Student: The target is a bacterial YqgE/AlgH family protein, with the sequence: MSYASQFIIARPSLQDPNFQQTVILLLQHDPSGAFGLVVNRPLPPQAWTLPFPLYLGGPCKSEGLLMLHGHQEWMDLQSQKEKQIVPGIFIGDEECVKQATQQHAEETTGRFLMMTGYAGWGPGQLESEISQGAWALVKATSENLFEINAEDKWASLLPSIIPQPSDN

The starting minibinder is: RSEARDRIERFGFVFVPLEDFVERVRERFRRRRDDDDDDEEEEEEEEQFLALLLELRAIIYYLYNN

Predicted complex (target, then binder):
Amino acid sequence: MSYASQFIIARPSLQDPNFQQTVILLLQHDPSGAFGLVVNRPLPPQAWTLPFPLYLGGPCKSEGLLMLHGHQEWMDLQSQKEKQIVPGIFIGDEECVKQATQQHAEETTGRFLMMTGYAGWGPGQLESEISQGAWALVKATSENLFEINAEDKWASLLPSIIPQPSDN
Amino acid sequence: RSEARDRIERFGFVFVPLEDFVERVRERFRRRRDDDDDDEEEEEEEEQFLALLLELRAIIYYLYNN
């Protein structure tokens, strides 16, 4: 079973500083392991002069820039198919980075995350962590990725632990 | 650790290799300036973009070495 293209949400019991209170978009999950991006940890804005936040996508160093965006109009139809994670969420290429950084682009009203770093899991590791109650699974949507502030994302997306009448 | 590195290589198209990206834009900018026949506004935009990429590279380098 693959959990790719879903969010995993760190449950409160997860105390690892690398992952506590994280929302992670899974890009790959198969028998060889998993690969994901933390989408709610921007670097503090006072440390640089960038026109957008830079996100820490996880504890593993990447050699490049990672981009998630919701601007299908930045891409041709073939690229849209190849780079789509779910409807409205795409992996960006160099042209997408350029589009997002242009001062005069009126459609750059947000809806992108510029990132470095990633999270990785070895074979069976993510499944074990889920079975131990470390992560909740939540559908990934463009609204949940781009329209909830980073600081609110974890609490907004974490499934309720308050009993509902139908839950007993 | 090495498993994480292997996975990132499998997803090479997920990452924009920042060092290569900077060099491609720098070369494109240098050629446009040498030709000197085109839109000055477009040249200024490329210069600003290159400056942004250099800032990103510096920040990422700092993060990985601190």
């Amino acid at each position: 079973m693959s959990y790719a293209s879903q969010f995993i949400i760190a449950r409160p019991s997860l105390q690892d500083p690398n992952f506590q209170q994280t929302v992670i978009l899974l890009l790959q999950h198969d028998p060889s392991g998993a690969f994901g991006l933390v989408v709610n940890r921007p670097l503090p804005p006072q440390a640089w002069t960038l026109p957008f936040p830079l996100y820490l996508g996880g504890p593993c160093k990447s050699e490049g820039l990672l981009m998630l965006h919701g601007h299908q109009e930045w891409m041709d139809l073939q690229s849209q198919k190849e780079k789509q994670i779910v409807p409205g969420i795409f992996i960006g290429d160099e042209e997408c980075v350029k589009q997002a950084t242009q001062q005069h682009a009126e459609e750059t009203t947000g809806r992108f995350l510029m990132m470095t770093g990633y999270a990785g899991w070895g074979p069976g590791q993510l499944e074990s962590e889920i079975s131990q109650g470390a992560w909740a699974l939540v559908k990934a949507t463009s609204e949940n990725l781009f329209e909830i502030n980073a600081e609110d994302k974890w609490a907004s997306l974490l499934p309720s632990i308050i009993p509902q009448p139908s839950d007993n | 650790r090495s498993e994480a590195r292997d996975r990132i290589e499998r997803f090479g198209f997920v990452f924009v290799p920042l060092e290569d990206f900077v060099e491609r834009v720098r070369e494109r900018f240098r050629r446009r300036r040498d030709d000197d026949d085109d839109d000055e506004e477009e040249e200024e935009e490329e210069e600003q973009f290159l400056a942004l990429l250099l800032e990103l590279r510096a920040i990422i380098y700092y993060l990985y070495n601190n």

Tutor: All the structures and effects we discuss are computed, with each predicted complex assessed at its interface, and none is measured.

Student: What happens in the first step, R7D, in the binder's first helix?

Tutor: Predicted affinity stays about the same. R7 hydrogen bonds to the backbone of the target's A34 and W121, whereas the short aspartate only grazes the target's Y118. Those bonds appear dispensable, though new contacts between binder E55 and target T49 may compensate. We keep the starting design.

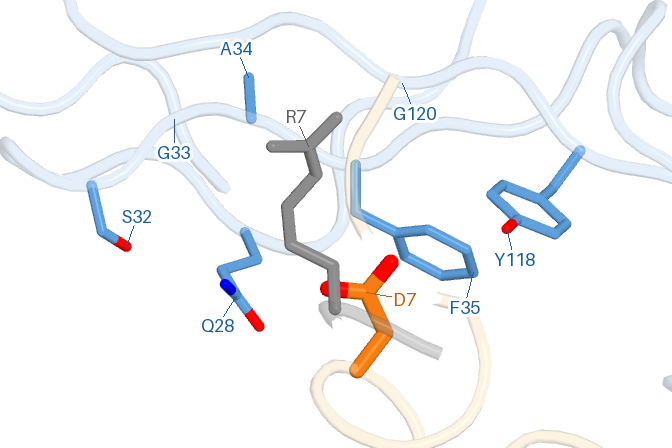
R7D near target A34, F35 and Y118, with the old side chain in gray, the new one in orange and target residues in blue. Dashes in these pictures mark polar contacts in a single prediction; only those that persist from model to model count as bonds in the text.

Student: And E45R, in the third helix?

Tutor: The predicted effect is neutral. E45 only brushes the target's H104, and arginine finds no lasting partner. A position so peripheral seems to accept either charge, and the mutation is not kept.

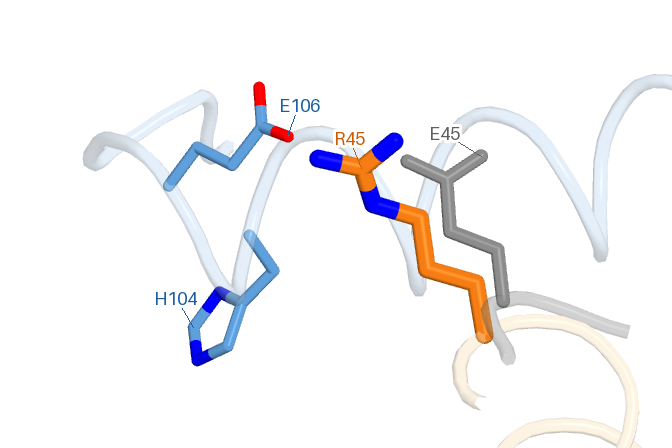
E45R with target H104 and E106.

Student: What about Y64W, near the end of that helix?

Tutor: Predicted affinity rises. The tyrosine hydrogen bonds to the target's K61, S62, T116 and G117. Tryptophan retains only the bond to T116, but lies against target L56, P59, C60, K61 and G117. Binder I60 also reaches target L54, while binder A4 and L56 each give up an interaction. The broader ring probably covers this surface well enough to outweigh the lost bonds. This becomes the best design so far.

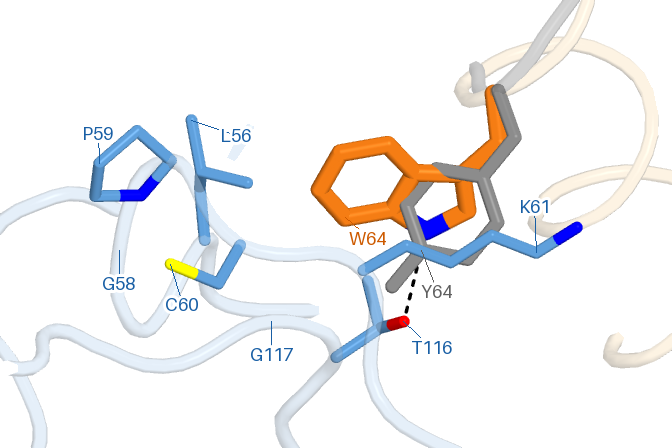
Y64W among target L56, P59, C60, K61, T116 and G117.

Student: With W64 in place, what does R1S do at the binder's N-terminus?

Tutor: It leaves predicted affinity essentially unchanged. R1 forms a salt bridge with the target's D16 and rests against its F19, and serine maintains neither contact. Chain ends are often mobile and exposed to water, which may explain why this pairing is worth little. R1 stays.

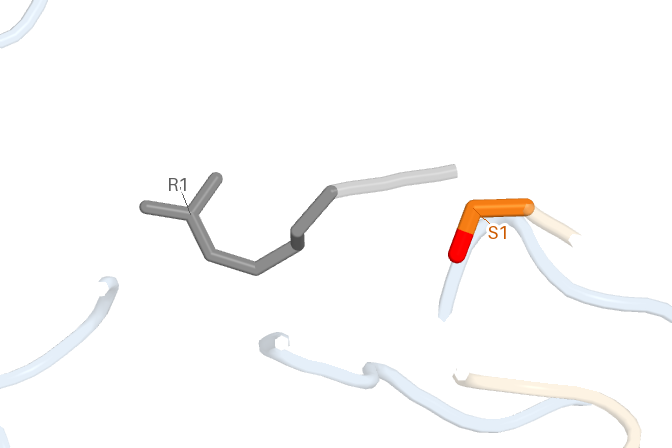
R1S, with the old binder overlaid on the new pose and no target residue near enough to draw.

Student: How does V16W fare, in the loop after the first helix?

Tutor: It is expected to reduce affinity. V16 makes a backbone-to-backbone hydrogen bond with the target's L65 and nestles against L65, D93 and E94. Tryptophan still touches L65 and E94 but loses the bond and D93. Nearby, binder V14 and F21 lose hydrophobic contacts while F13 gains some. The ring is probably too bulky for the loop to sit as before, so we keep valine.

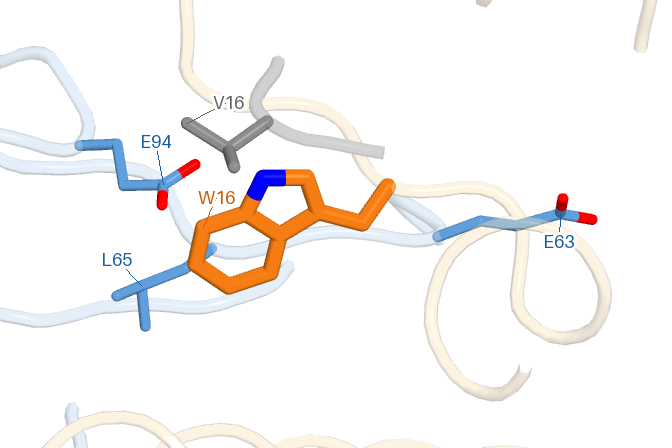
V16W near target E63, L65 and E94, with the old binder overlaid on the new pose.

Student: What about E46W/L56N, both in the third helix?

Tutor: Predicted affinity falls sharply. Beforehand, binder E46 forms a salt bridge with target K98, and binder L56 sits against target L50, F52 and L54. The variant has no reliable placement, so its contacts cannot be described. Asparagine plausibly suits that oily patch poorly, but this pair cannot separate that cost from the loss of the salt bridge. Neither mutation is kept.

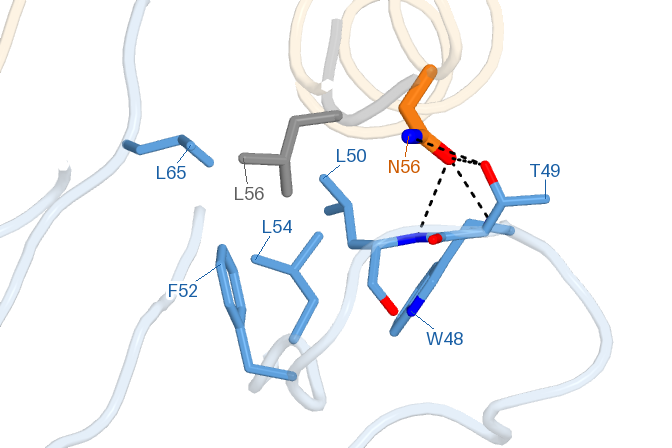
L56N with target W48, L50, F52, L54 and L65.

Student: Back in the loop, what does V16I do?

Tutor: Predicted affinity increases. Isoleucine preserves the backbone bond to target L65 and touches the same L65, D93 and E94, while binder F15 loses contact with target G64. The contacts alone don't explain the gain. Isoleucine is branched like valine and one carbon larger, so it may fill the space more snugly without the disruption tryptophan causes. The best design so far now carries Y64W/V16I.

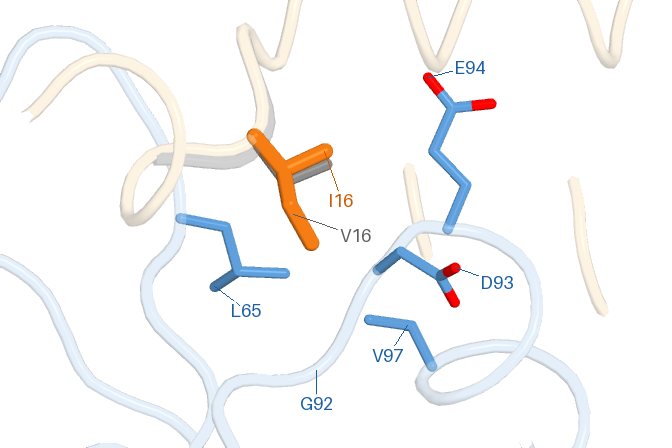
V16I beside target L65, D93, E94 and V97.

Student: What comes of F11Q/F21H, in the first and second helices?

Tutor: The predicted effect is strongly negative. F11 lies against the target's Q28 and F35, and F21 against its E94 and V97. Glutamine hydrogen bonds to Q28 and histidine to E94, but the contacts with F35 and V97 disappear. Polar groups must shed water to pair up, so the new bonds may not repay the lost hydrophobic packing. We can't tell which mutation costs more, and both phenylalanines stay.

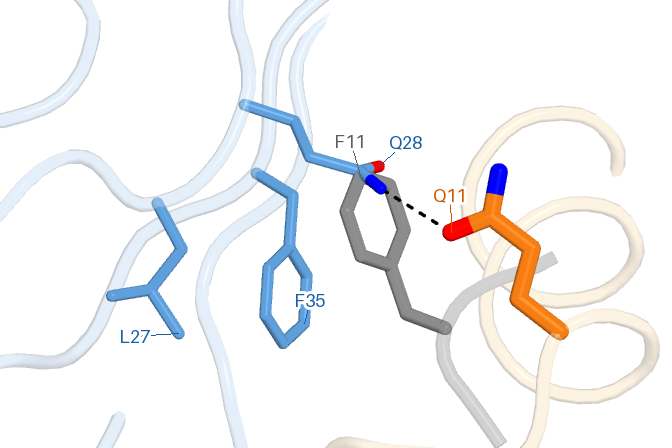
F11Q with target L27, Q28 and F35.

Student: And F15V, in the loop beside I16?

Tutor: Predicted affinity hardly moves. F15 touches the target's F35, S62, L66 and Y118. Valine retains S62 and L66 and adds G64, but no longer reaches the two aromatic residues. Those ring contacts seem less important than they look. With no gain, F15 remains.

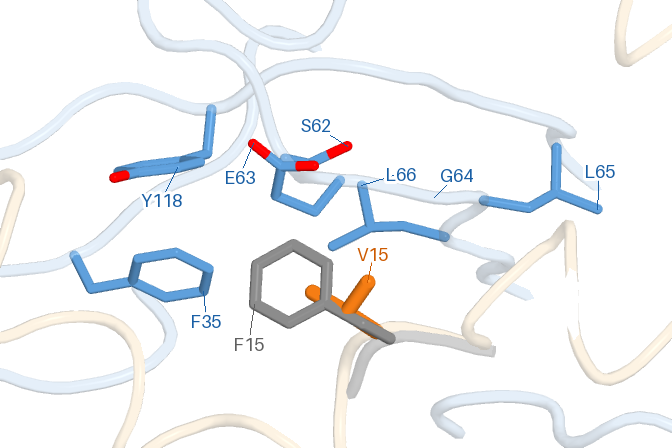
F15V among target F35, S62, G64, L66 and Y118.

Student: What about F15L at the same position?

Tutor: Again, no real change in affinity is predicted. Leucine trades the ring's wider contacts for target G64 and L66. Binder L18 picks up target L65, while I16 lets go of target E94. Phenylalanine, valine and leucine all reach L66, which may be enough here. The best design so far is unchanged.

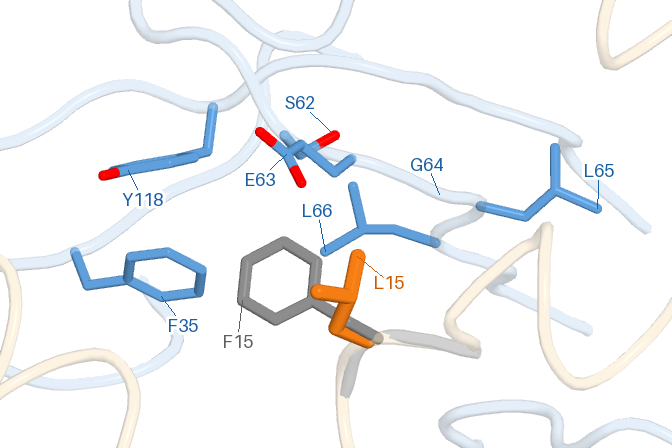
F15L among target F35, G64, L65, L66 and Y118.

Student: How does R28K do, in the second helix?

Tutor: Its predicted effect is negligible. Binder R28 sits near the target's K98, positive beside positive, and lysine preserves that arrangement. Any repulsion presumably remains, so this step says little about removing the charge. We keep arginine.

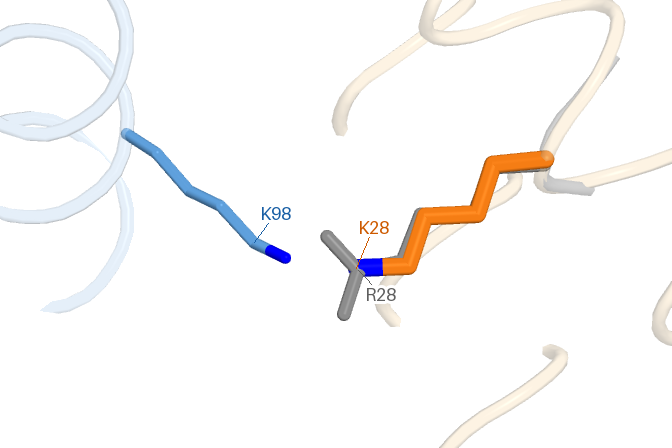
R28K near target K98.

Student: What happens with F15I/L18F, in the loop and the second helix?

Tutor: Predicted affinity drops steeply. Isoleucine touches only target E63 and G64, losing L66 and the ring's other partners. L18 had skimmed E63 and G64, and phenylalanine there makes no stable contact. Binder V14 also loses target F35, L66 and I91, while R7, F11 and F13 find new partners, suggesting that this region shifts. Since valine and leucine are tolerated at 15, the bulkier F18 is a suspect, but neither mutation is tested alone. Both are dropped.

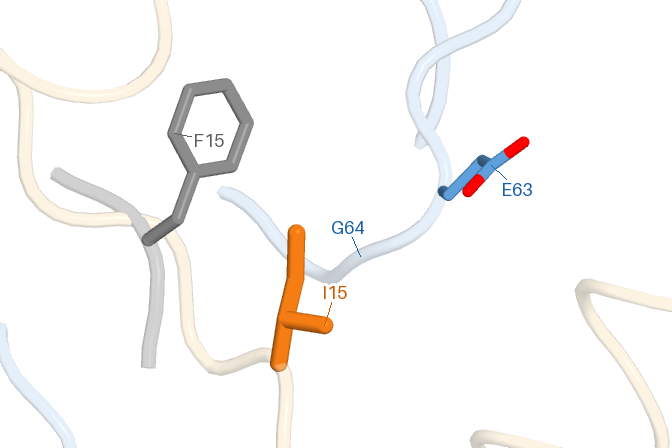
F15I near target E63 and G64, with the old binder overlaid on the new pose.

Student: And L18A/I59K, in the second and third helices?

Tutor: This pair is expected to reduce affinity greatly, and the binder's position becomes too uncertain to read new contacts. Originally L18 scarcely meets the target, whereas I59 rests on the target's W48 and L50. A charge on that hydrophobic surface is a plausible cause, although alanine at 18 could also weaken the binder's own fold. We keep neither.

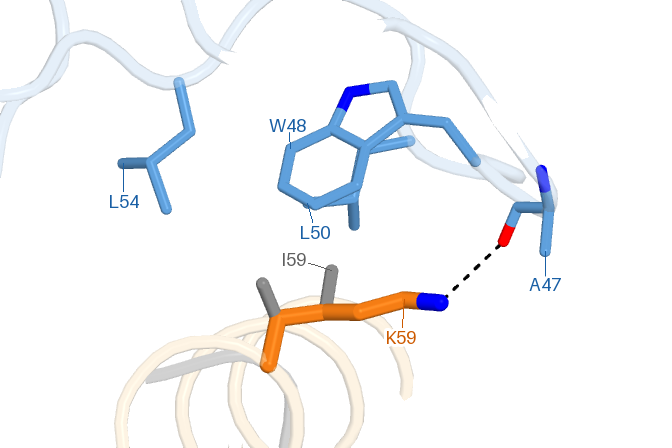
I59K with target A47, W48, L50 and L54.

Student: What does L56S do by itself?

Tutor: Predicted affinity decreases sharply, with no dependable pose for the complex. The binder's leucine fits against target L50, F52 and L54, a patch that a small polar serine would likely leave poorly covered. This single mutation shows how much the prediction depends on position 56, and suggests that L56N could account for the earlier pair's decline. Leucine stays.

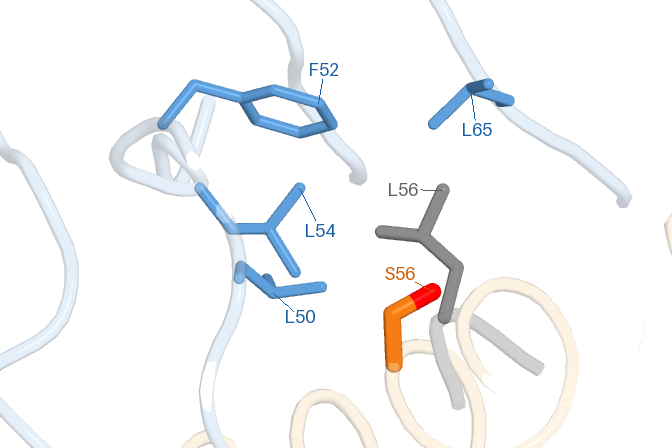
L56S with target L50, F52, L54 and L65, the variant overlaid on the earlier design's pose.

Student: What about E46Q/L52M, along the same helix?

Tutor: Predicted affinity holds roughly level. Glutamine gives up the salt bridge and only just reaches target K98. Methionine keeps the leucine's contacts with target F52 and T101, exchanging P51 for L50. Elsewhere, binder L18 gains target L65 and F11 loses target F35. Unless these effects cancel, the salt bridge matters little and position 52 accepts another hydrophobic shape. The pair is not carried forward.

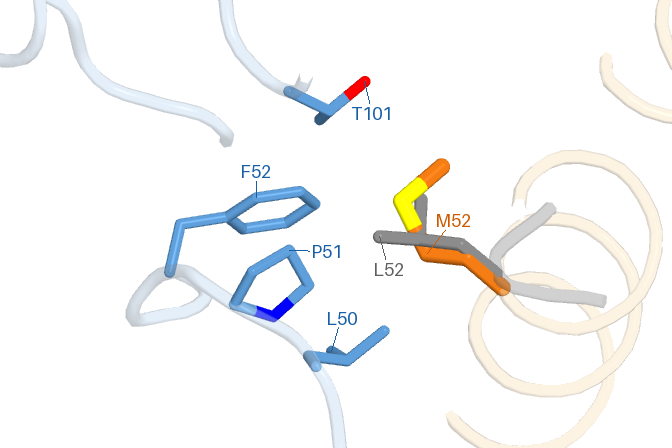
L52M beside target L50, P51, F52 and T101.

Student: How does F13H/V14Y turn out, at the end of the first helix?

Tutor: The predicted effect is positive. F13 has a backbone hydrogen bond to target K83, while histidine only grazes K83 and Q28. V14 touches target F35, L66 and I91. Tyrosine gives up L66, keeps F35 and I91, and extends to L27 and Q28, hydrogen bonding to Q28. Binder F15 also regains target G64. Tyrosine looks the likelier contributor, since it combines packing with a polar bond, but the mutations come together, so neither can take the credit. Both join the best design so far.

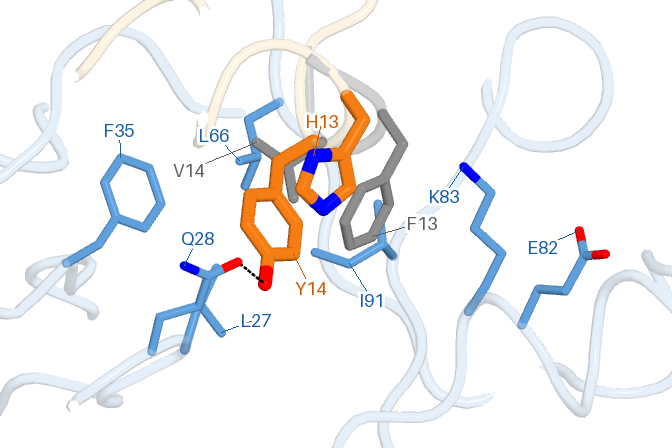
F13H/V14Y among target L27, Q28, F35, L66, K83 and I91.

Student: On that design, what does F11Y do?

Tutor: It makes little difference to predicted affinity. Tyrosine lies against target Q28 and F35 just as phenylalanine does, and its hydroxyl adds no hydrogen bond to the target. Binder F15 gains target E63, while R10 loses its bond to target S32 and I16 loses target E94. The shared ring appears to be what serves here, and F11 stays.

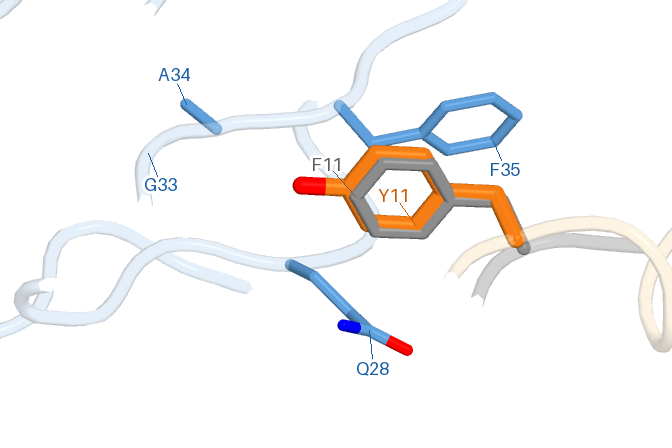
F11Y with target Q28, G33, A34 and F35.

Student: And L52V, in the third helix?

Tutor: Predicted affinity is about the same. The shorter valine holds on to target P51 and F52 but loses T101. Small shifts accompany it: binder H13 gains a backbone bond to target K83, F15 and E55 add contacts, and binder L56 loses target L65. As with methionine, this position seems forgiving of hydrophobic size. We retain leucine.

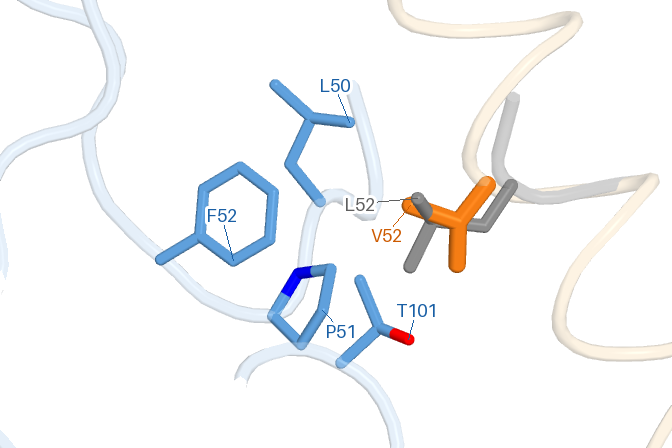
L52V beside target L50, P51, F52 and T101.

Student: Which design is best overall?

Tutor: The one carrying F13H/V14Y/V16I/Y64W. Its predicted affinity is far higher than the starting design's, and its interface is modelled with confidence. Its sequence is: RSEARDRIERFGHYFIPLEDFVERVRERFRRRRDDDDDDEEEEEEEEQFLALLLELRAIIYYLWNN

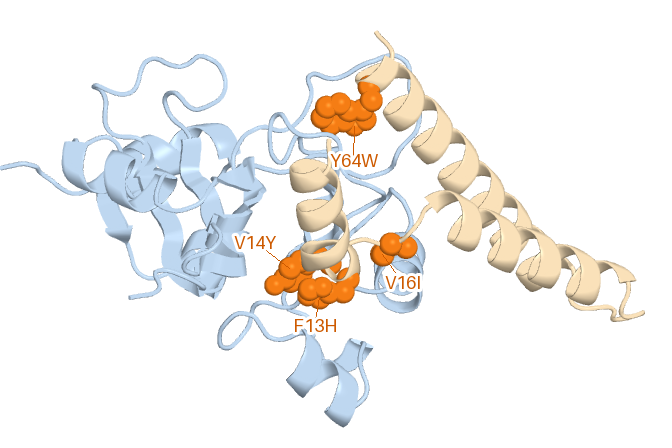
The whole final complex, with the target in pale blue, the binder in pale orange and side chains that differ from the start as orange spheres.

Student: So what does this target want from a binder?

Tutor: The predictions favor well-fitted hydrophobic side chains in two regions. Along the binder's third helix, they favor leucine at 56 against target L50 and L54, and tryptophan at 64 across target P59 to K61, with a hydrogen bond to T116. I59 covers target W48 and L50, though its importance is inferred only from a paired mutation.

Around the binder's first loop, they favor isoleucine at 16, with its backbone bonded to target L65. Y14, introduced together with H13, suits the surface formed by target L27, Q28, F35 and I91. Aromatic rings at 11 and 21, facing target F35 and V97 respectively, also look worth keeping.

Binder positions 15 and 52 tolerate several hydrophobic shapes, and the charges at 1, 7, 45 and 46 seem to matter little. The predictions argue against a polar residue at 56, a bulky ring at 16 and, less directly, a charge at 59 or trading the packing at 11 and 21 for hydrogen bonds.